The target is a lipocalin-like protein from Flavobacterium, and the sequence used here may represent just one domain of it.

Target sequence: MKKITLNLIIILLLQSCNENKTIKYLKLNDNQTLKKGEWLSSTDSLAGISIRENKIAFFKKMVFNSEDICGFSIIDSIHKNDNSEKKIGMFLLVVKNKDTTKYKILKRSEKLLVIENKGTTETYKFWR

The starting design is a 66-residue minibinder with two helices: SEDRRRARRRVIRELREIQRRIRRQKEKVLKSSGGKGSDEREFVLSILDFLLEVARQLRKELLREQ

Predicted structure:
């Protein structure tokens, strides 16, 4: 009887420790967007992105088509525990038809946007 | 140097060709579906105008150096 009770207490303690782990989730950020206008690549002045409302278009060699206009959203990566909720990172989610591309936002300011996808980093500067 | 002048002239020609291509694309957009209030159509036109302006500024800068 007492040995069984002690083992149950040990099992409950182990379960309790595991249940205090941080929960990780992604959250749509309705209050954030990218600054409207054009952003030029820092390495290629013929490439960049255009932002209007909830739409984004990537262009290269000064070429784009209407099919290149995509929807976008800003997504937060959040770690939550009992006492706090902490934003760990941000993503730019680009949606074209049935395809979704997720860019990690490494830096974002009024003048600079740095994004990364599959190990490739792109830097864009706001054009006037 | 002669090499720099030749390269500059080549880039100027390429920018002129880019501008012509963009103007043709803009004309096609203006002629296609006269859908007023199309946010996507307005976005397309604004991007084309931006690209024309960038090309114009780059050409102007290169011509000023001659």
């Amino acid at each position: 009887m007492k040995k069984i009770t002690l083992n149950l207490i040990i099992i409950l303690l182990l379960q309790s420790c595991n249940e205090n782990k941080t929960i990780k989730y992604l959250k749509l950020n309705d209050n954030q967007t990218l600054k409207k206008g054009e952003w030029l690549s820092s390495t290629d002045s013929l490439a960049g992105i255009s932002i209007r409302e909830n739409k984004i278009a990537f262009f290269k060699k000064m070429v784009f088509n209407s099919e290149d206009i995509c929807g976008f959203s800003i997504i937060d990566s959040i770690h939550k525990n009992d006492n706090s909720e902490k934003k760990i990172g941000m993503f730019l989610l680009v949606v074209k038809n049935k395809d979704t591309t997720k860019y990690k936002i490494l830096k974002r300011s009024e003048k600079l946007l740095v994004i990364e996808n599959k190990g490739t980093t792109e830097t864009y500067k706001f054009w006037r | 140097s002669e090499d720099r002048r030749r390269a500059r002239r080549r880039v100027i020609r390429e920018l002129r060709e880019i501008q012509r291509r963009i103007r043709r694309q803009k004309e096609k957009v203006l002629k296609s579906s006269g859908g007023k209030g199309s946010d996507e159509r307005e976005f397309v036109l604004s991007i084309l105008d931006f690209l024309l302006e960038v090309a114009r500024q780059l050409r102007k800068e290169l011509l000023r150096e001659q």

The target site combines strand residues, including Glu38, Leu40, Ser50, Arg52 and Phe59, with loop residues such as Met62, Phe64 and Trp127. The binder's second helix makes most of the contacts, while its first helix meets the target around Met62 and Phe64. Every structure and effect on binding described here comes from computation, not experiment. Each mutant is made from, and compared with, the best design so far.

## Mutant 1: I47R+E53R

For the I47R+E53R mutant, the interface with the target is predicted to be weaker. In the starting design, the binder's Ile47 rests against target Ser50 and Phe64, and its Glu53 forms a salt bridge with target Arg128. The mutant cannot be placed reliably, so its contacts are unknown. A charge beside an aromatic ring and a new arginine facing Arg128 are both plausible liabilities. The starting design stays.

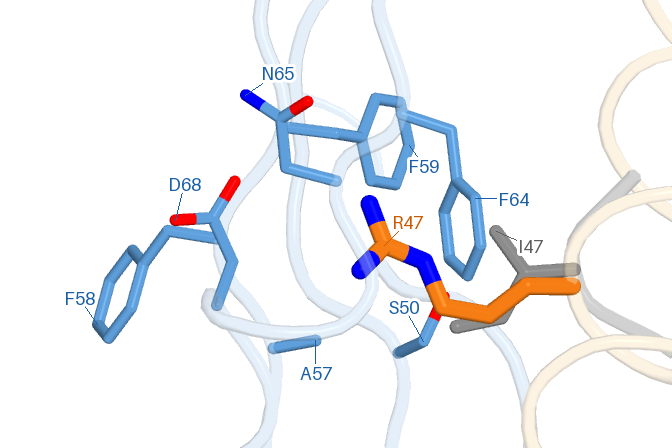
I47R near target Ser50, Phe59 and Phe64, with the old side chain in gray, the new one in orange and target residues in blue. Here and below, any dashes link polar atoms that lie close in one sampled model; the description keeps to bonds found in a majority of the models.

## Mutant 2: V29Y+L51M

Following V29Y+L51M, the modelled complex shows greatly improved binding. On the second helix, Leu51 touches target Phe59 and Met62; Met51 keeps these partners and also reaches Val63 and Phe64. The binder's Leu58 now meets target Ser45, while its Ala55 leaves Met62. Position 29, on the first helix, has no lasting target contact before or after.

Flexible, unbranched methionine may follow this hydrophobic surface better than leucine, though an indirect contribution from Tyr29 cannot be excluded. Both mutations are carried forward.

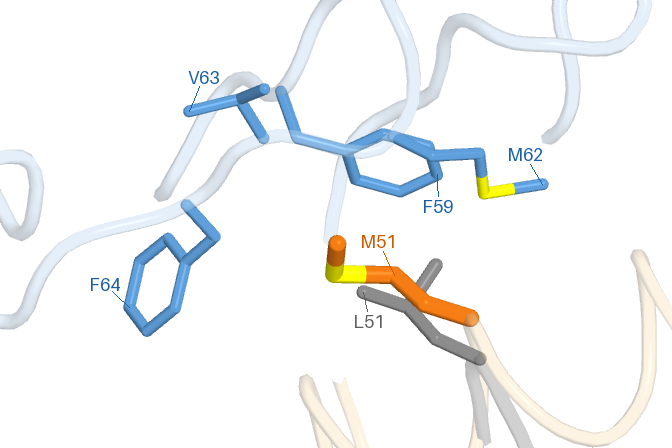
L51M beside target Phe59, Met62, Val63 and Phe64.

## Mutant 3: F43W+V54R

With F43W+V54R installed, the binder is expected to bind about as well as the best design so far. Its Phe43 lies against target Ser50, Arg52, Lys55 and Ile69. The larger Trp43 adds Ile51 and Ile56 and hydrogen-bonds to Ser50, which a phenyl ring cannot do. Meanwhile, the binder's Arg54 keeps valine's contacts with target Leu40 and Met62 but loses Trp127, and its Met51 leaves Val63. Gains and losses may cancel. Neither mutation is kept.

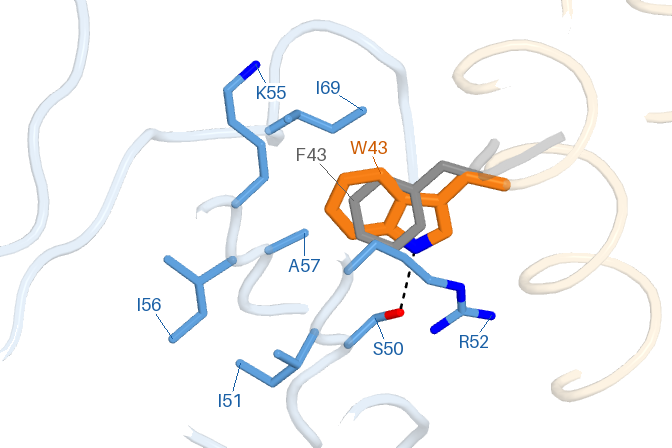
F43W among target Ser50, Ile51, Arg52, Lys55, Ile56 and Ile69.

## Mutant 4: K36L+V44I

K36L+V44I is computed to be unfavorable for binding. Position 36, in the binder's loop, has no stable target contact in either form. Ile44 retains valine's partners, target Phe64 and Ser66, and adds Ile69. The binder's Arg21 gains a hydrogen bond to the backbone of target Lys61, while its Met51 loses Val63. These contacts do not readily explain the decline, and the mutant is dropped.

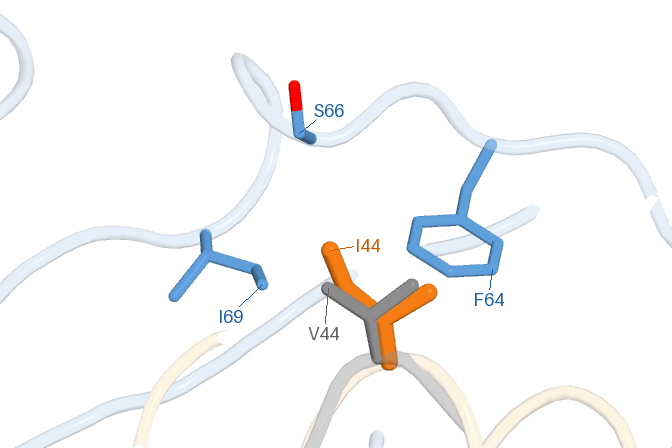
V44I next to target Phe64, Ser66 and Ile69.

## Mutant 5: R21P+Q57Y

With R21P+Q57Y introduced, predicted affinity falls sharply. Arg21, on the binder's first helix, hydrogen-bonds to the backbone of target Met62, whereas Pro21 makes no lasting contact. Proline also lacks the backbone NH that a helix needs, so it may distort the binder. Tyr57 lies against target Trp127, as Gln57 does. Proline is the likelier culprit, but both mutations are discarded.

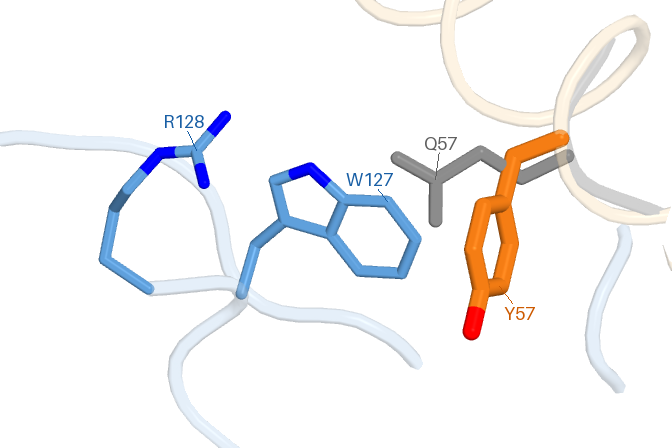
Q57Y beside target Trp127 and Arg128.

## Mutant 6: L48E+E53I

The L48E+E53I mutant is predicted to bind much more weakly. The binder's Leu48 brushes target Phe64, a contact that Glu48 loses. Ile53 only grazes target Arg128 and cannot form glutamate's salt bridge. Elsewhere, the binder's Gln25 loses its hydrogen bond to the Phe64 backbone and its Met51 leaves Val63, although its Arg21 gains a bond to the Lys61 backbone. Putting charge near a hydrophobic residue while removing it near a charged one probably hurts. Neither change is kept.

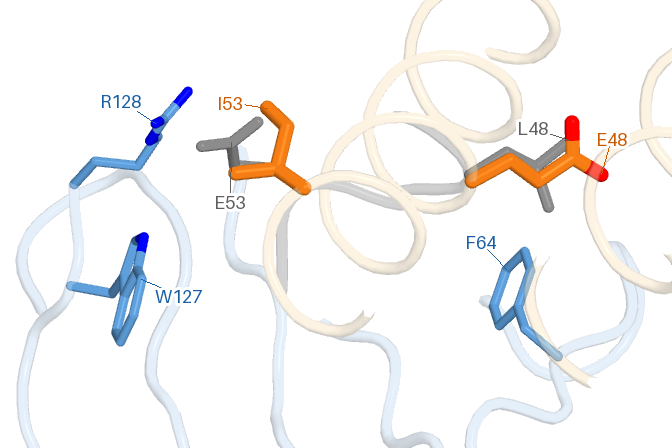
L48E and E53I with target Phe64, Trp127 and Arg128.

## Mutant 7: R21W+Q25R

Following R21W+Q25R, computed binding is severely impaired. On the binder's first helix, Trp21 leans against target Val63 but gives up arginine's hydrogen bond to the Met62 backbone. Arg25 preserves glutamine's bond to the backbone of target Phe64. The lost bond at position 21 is the more visible explanation, though a longer, charged residue at 25 could also contribute. The best design so far stands.

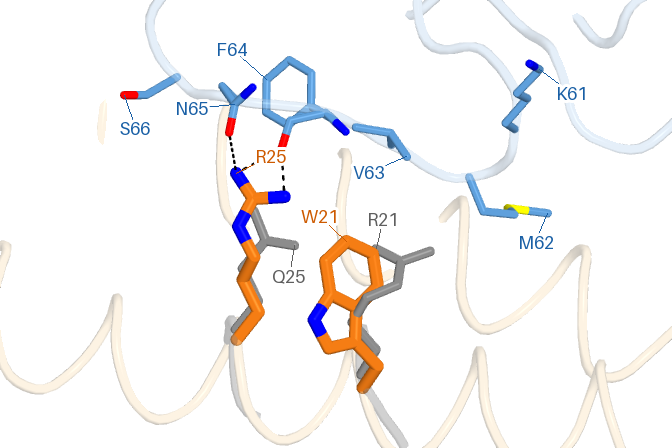
R21W and Q25R along target Lys61, Met62, Val63 and Phe64.

## Mutant 8: I22L+S46Y

With I22L+S46Y in place, the design is predicted to be a roughly equivalent binder. Leu22, like Ile22, just skims target Met62. The binder's Ser46 hydrogen-bonds to target Arg52; the longer Tyr46 instead lies against Glu38 and hydrogen-bonds to it. The binder's Leu48 also settles against target Phe64. One polar partner seems to substitute for another, and the mutations are not retained.

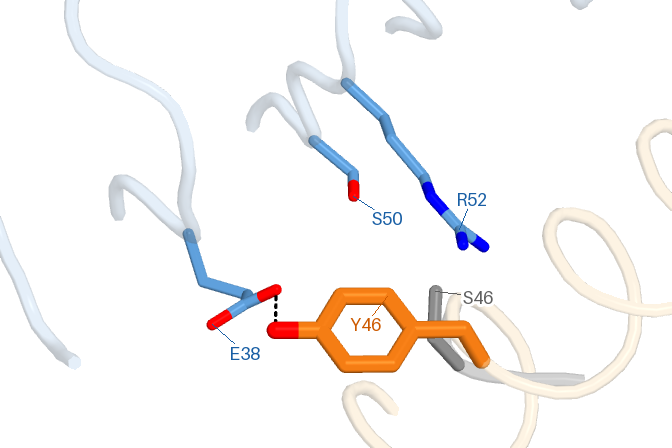
S46Y near target Glu38, Ser50 and Arg52.

## Mutant 9: I47V+F50M

I47V+F50M has an unfavorable effect on modelled binding. The binder's smaller Val47 keeps target Phe64 but loses Ser50. Its Phe50 spans target Glu38, Phe59 and Trp127, whereas Met50 touches only Glu38. New contacts appear between binder Ile18 and target Leu46, binder Arg21 and the target Lys61 backbone, and binder Glu40 and target Ser66. Losing the packing between aromatic rings plausibly outweighs these gains. The pair is set aside.

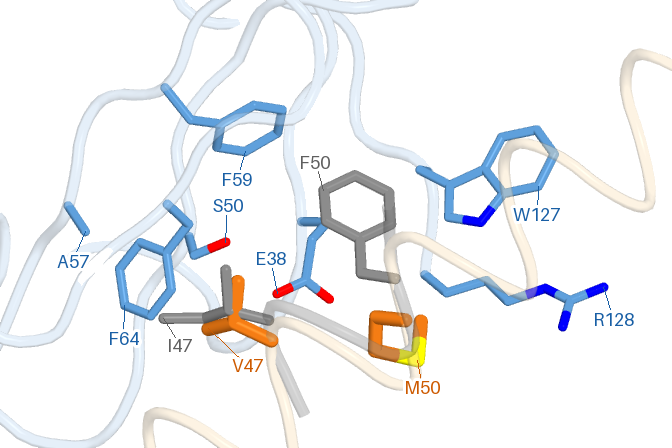
I47V and F50M with target Glu38, Ser50, Phe59, Phe64 and Trp127.

## Mutant 10: Q25K+F50M

With Q25K+F50M introduced, expected affinity drops steeply. The mutations replace the binder's Gln25, which bonds to the target Phe64 backbone, and again remove the ring that meets target Phe59 and Trp127. No dependable binding arrangement emerges. Met50 has now appeared in two weaker mutants, which suggests that the ring matters, although Lys25 may add its own cost. Neither is carried forward.

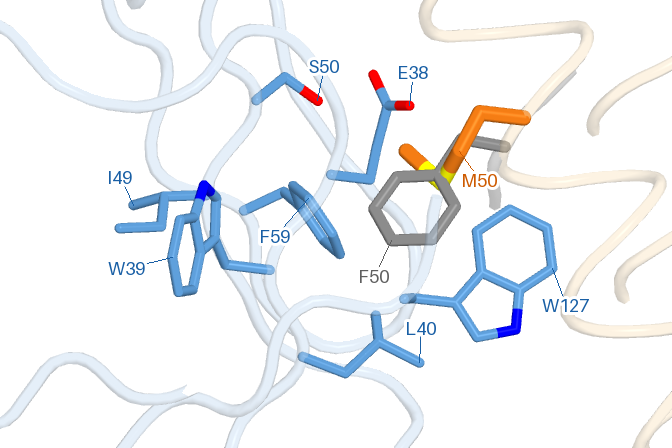
F50M near target Glu38, Leu40, Phe59 and Trp127.

## Mutant 11: Q25E+E53D

The Q25E+E53D mutant binds about the same in the prediction. The binder's Glu25 loses the hydrogen bond to the target Phe64 backbone, perhaps because a carboxylate cannot donate one as an amide can. Its Asp53 keeps the salt bridge with target Arg128, nestles against Arg128 and Trp127, and hydrogen-bonds to Trp127. Either acid can evidently reach Arg128, and the added contacts may offset the lost bond. The best design so far is unchanged.

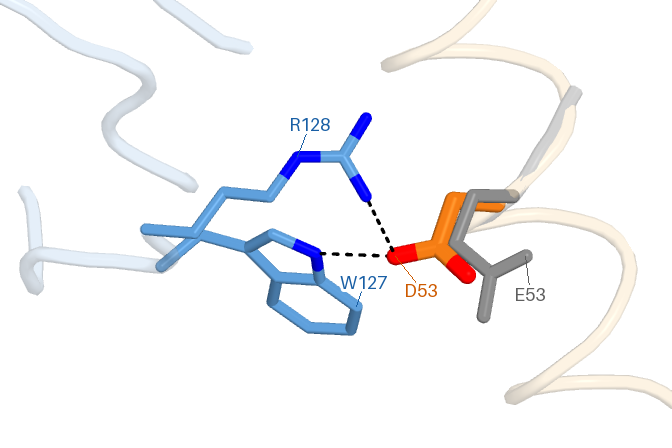
E53D beside target Trp127 and Arg128.

## Mutant 12: I22W+V44W

Following I22W+V44W, the complex shows a large loss of predicted binding. The binder's Ile22 lightly touches target Met62, and its Val44 fits against Phe64 and Ser66. With tryptophan at both positions, the binder has no well-defined placement. Crowding is a reasonable guess, consistent with the decline seen alongside Ile44, but neither tryptophan is tested alone. Both are dropped.

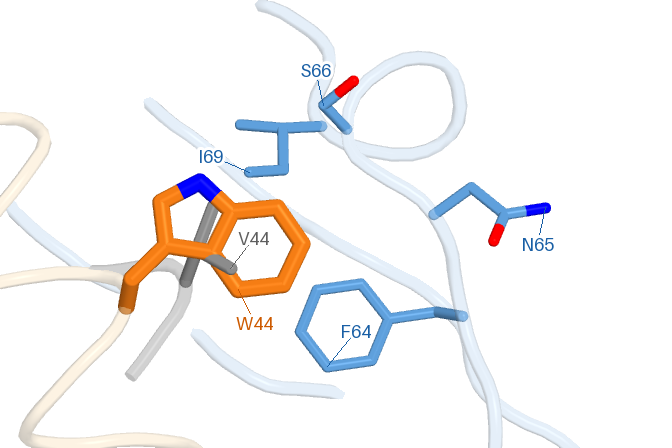
V44W near target Phe64, Asn65, Ser66 and Ile69.

## Mutant 13: F43H+F50L

With F43H+F50L installed, the design is expected to be a far inferior binder. Its His43 hydrogen-bonds to target Ser50 and still meets Arg52, Lys55 and Ile69. Its Leu50 keeps target Glu38, Phe59 and Trp127 as neighbors, while its Met51 loses Val63. So little change in partners hardly explains so large a decline. Both new side chains are smaller and may fill the space less well. Neither is kept.

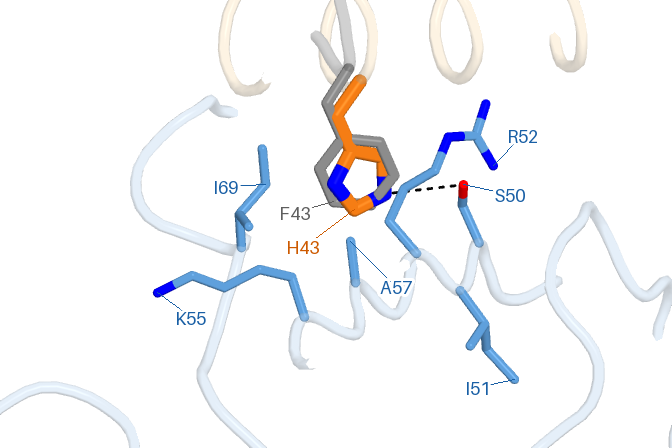
F43H among target Ser50, Arg52, Lys55 and Ile69.

## Mutant 14: R21K+I47W

R21K+I47W is strongly unfavorable for computed binding, and the mutant finds no convincing position on the target. The binder's Lys21 keeps arginine's charge but has less reach and fewer ways to hydrogen-bond to the target Met62 backbone. Its Trp47 may be too bulky for the space that isoleucine occupies by target Ser50 and Phe64. Either could be responsible, and both are discarded.

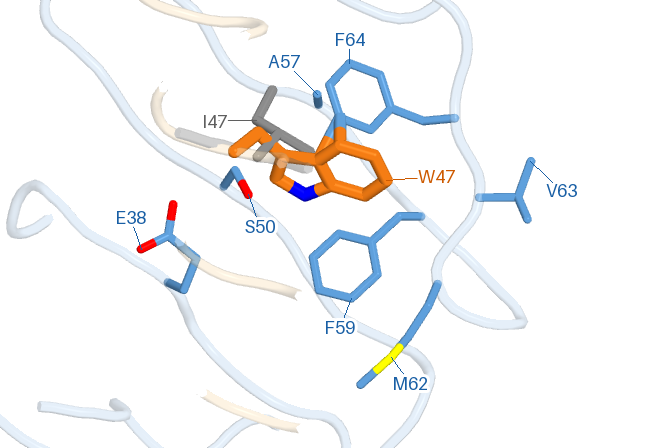
I47W near target Ser50, Phe59, Met62 and Phe64.

## Mutant 15: F43W+I47V

With F43W+I47V introduced, predicted affinity rises. The binder's Trp43 keeps phenylalanine's partners, adds target Ile51 and Phe64, and hydrogen-bonds to Ser50. One helical turn away, Val47 holds on to target Phe64 but withdraws from Ser50. As in mutant 9, the binder's Ile18 gains target Leu46, its Arg21 bonds to the Lys61 backbone and its Glu40 bonds to Ser66. Its Met51 loses Val63.

Each mutation has appeared before, with a different companion and no improvement. Valine may make room for tryptophan, or the earlier companions may have masked a benefit. Both are carried forward into the new best design so far.

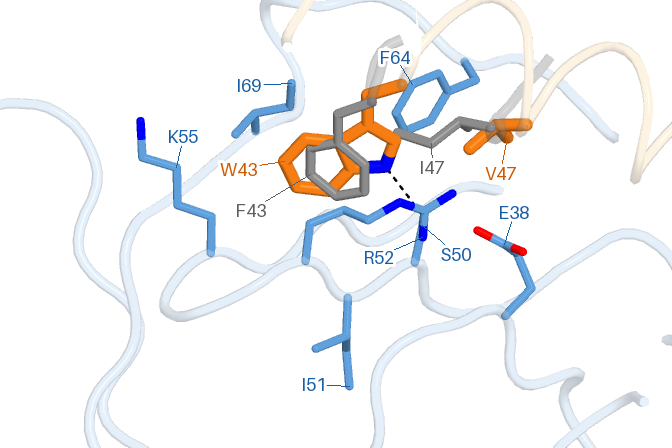
F43W and I47V with target Ser50, Ile51, Arg52, Lys55, Phe64 and Ile69.

## Mutant 16: Q25A+W43G

For Q25A+W43G, the modelled interface is far weaker, and the binder can no longer be placed with confidence. Its Ala25 cannot make glutamine's hydrogen bond to the target Phe64 backbone. Gly43 removes the whole side chain lying between target Ser50, Arg52 and Ile69, and may also loosen the helix. Since mutant 11 tolerates losing the Gln25 bond, glycine is the stronger suspect. Neither mutation is retained.

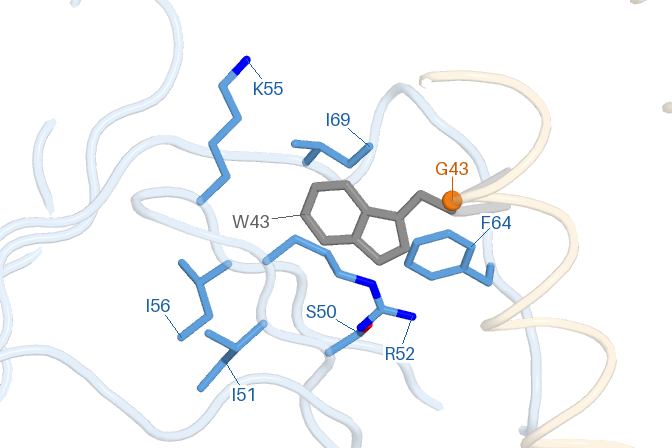
W43G, with the mutant laid onto the earlier design's pose, near target Ser50, Arg52, Lys55, Phe64 and Ile69.

## Mutant 17: I22L+L62A

Following I22L+L62A, predicted binding is essentially unchanged. The binder's Leu22 grazes target Met62 just as isoleucine does. Binder position 62, near the end of the second helix, has no persistent target contact as leucine or alanine. Both positions appear peripheral, and the best design so far stays.

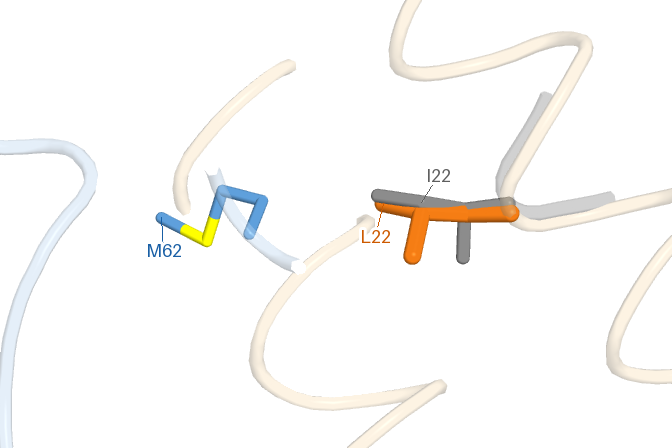
I22L next to target Met62.

## Mutant 18: E40D+L48M

With E40D+L48M installed, the binder is computed to be about equivalent. Its Glu40 touches and hydrogen-bonds to target Ser66, whereas the shorter Asp40 only brushes Ile69. Met48 loses leucine's faint contact with target Phe64. The binder's Met51 regains Val63, while its Gln25 loses the Phe64 backbone bond. The lost bonds seem dispensable here, and the mutations are not kept.

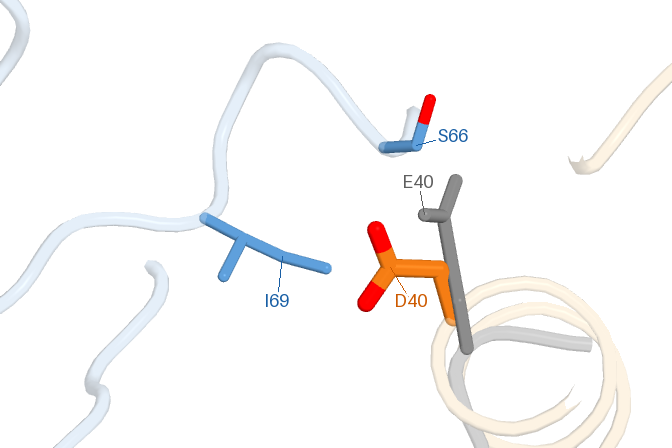
E40D near target Ser66 and Ile69.

## The best design

Mutant 15 is the best design overall. It carries V29Y+F43W+I47V+L51M, has a confidently modelled interface, and is predicted to bind far better than the starting design.

Final sequence: SEDRRRARRRVIRELREIQRRIRRQKEKYLKSSGGKGSDEREWVLSVLDFMLEVARQLRKELLREQ

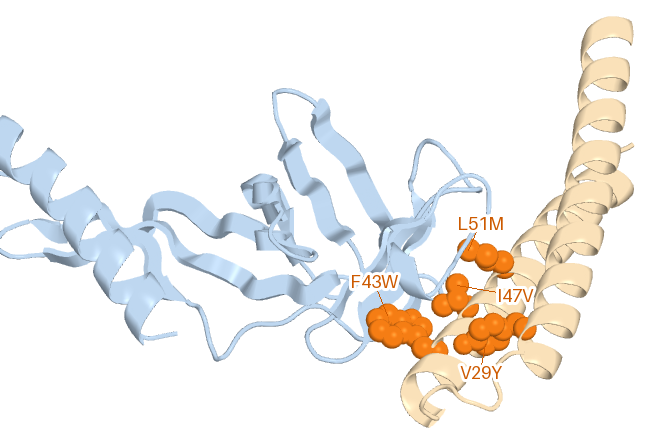
The whole final complex, with the target in pale blue, the binder in pale orange and the side chains that differ from the start as orange spheres.

## What this target wants

Because the mutations come in pairs, preferences at single positions remain inferences. The predictions favor a largely hydrophobic face on the binder's second helix. Position 43 suits a large aromatic residue, with tryptophan both covering the target surface around Arg52 and Ile69 and hydrogen-bonding to Ser50. Compact valines at binder positions 44 and 47 fit against target Phe64. Phenylalanine is preferred at binder position 50, facing target Phe59 and Trp127, and methionine at 51, facing Phe59, Met62 and Phe64. Tyr29 accompanies the largest predicted gain, but has no evident role at the interface.

Around this core, the predictions favor arginine at binder position 21, bonding to the backbone of target Lys61 and Met62, and an acid at 53, near target Arg128, although that salt bridge is not a steady feature of the final model. Binder positions 22, 40, 46 and 62 look more forgiving of the changes tried.

The predictions argue against shrinking binder residues 43 or 50, enlarging 44 or 47, replacing Arg21, removing the negative charge at 53, or placing proline or glycine in the helices at the interface. Positive charge at 25 or 47 also appears only in mutants predicted to bind more weakly.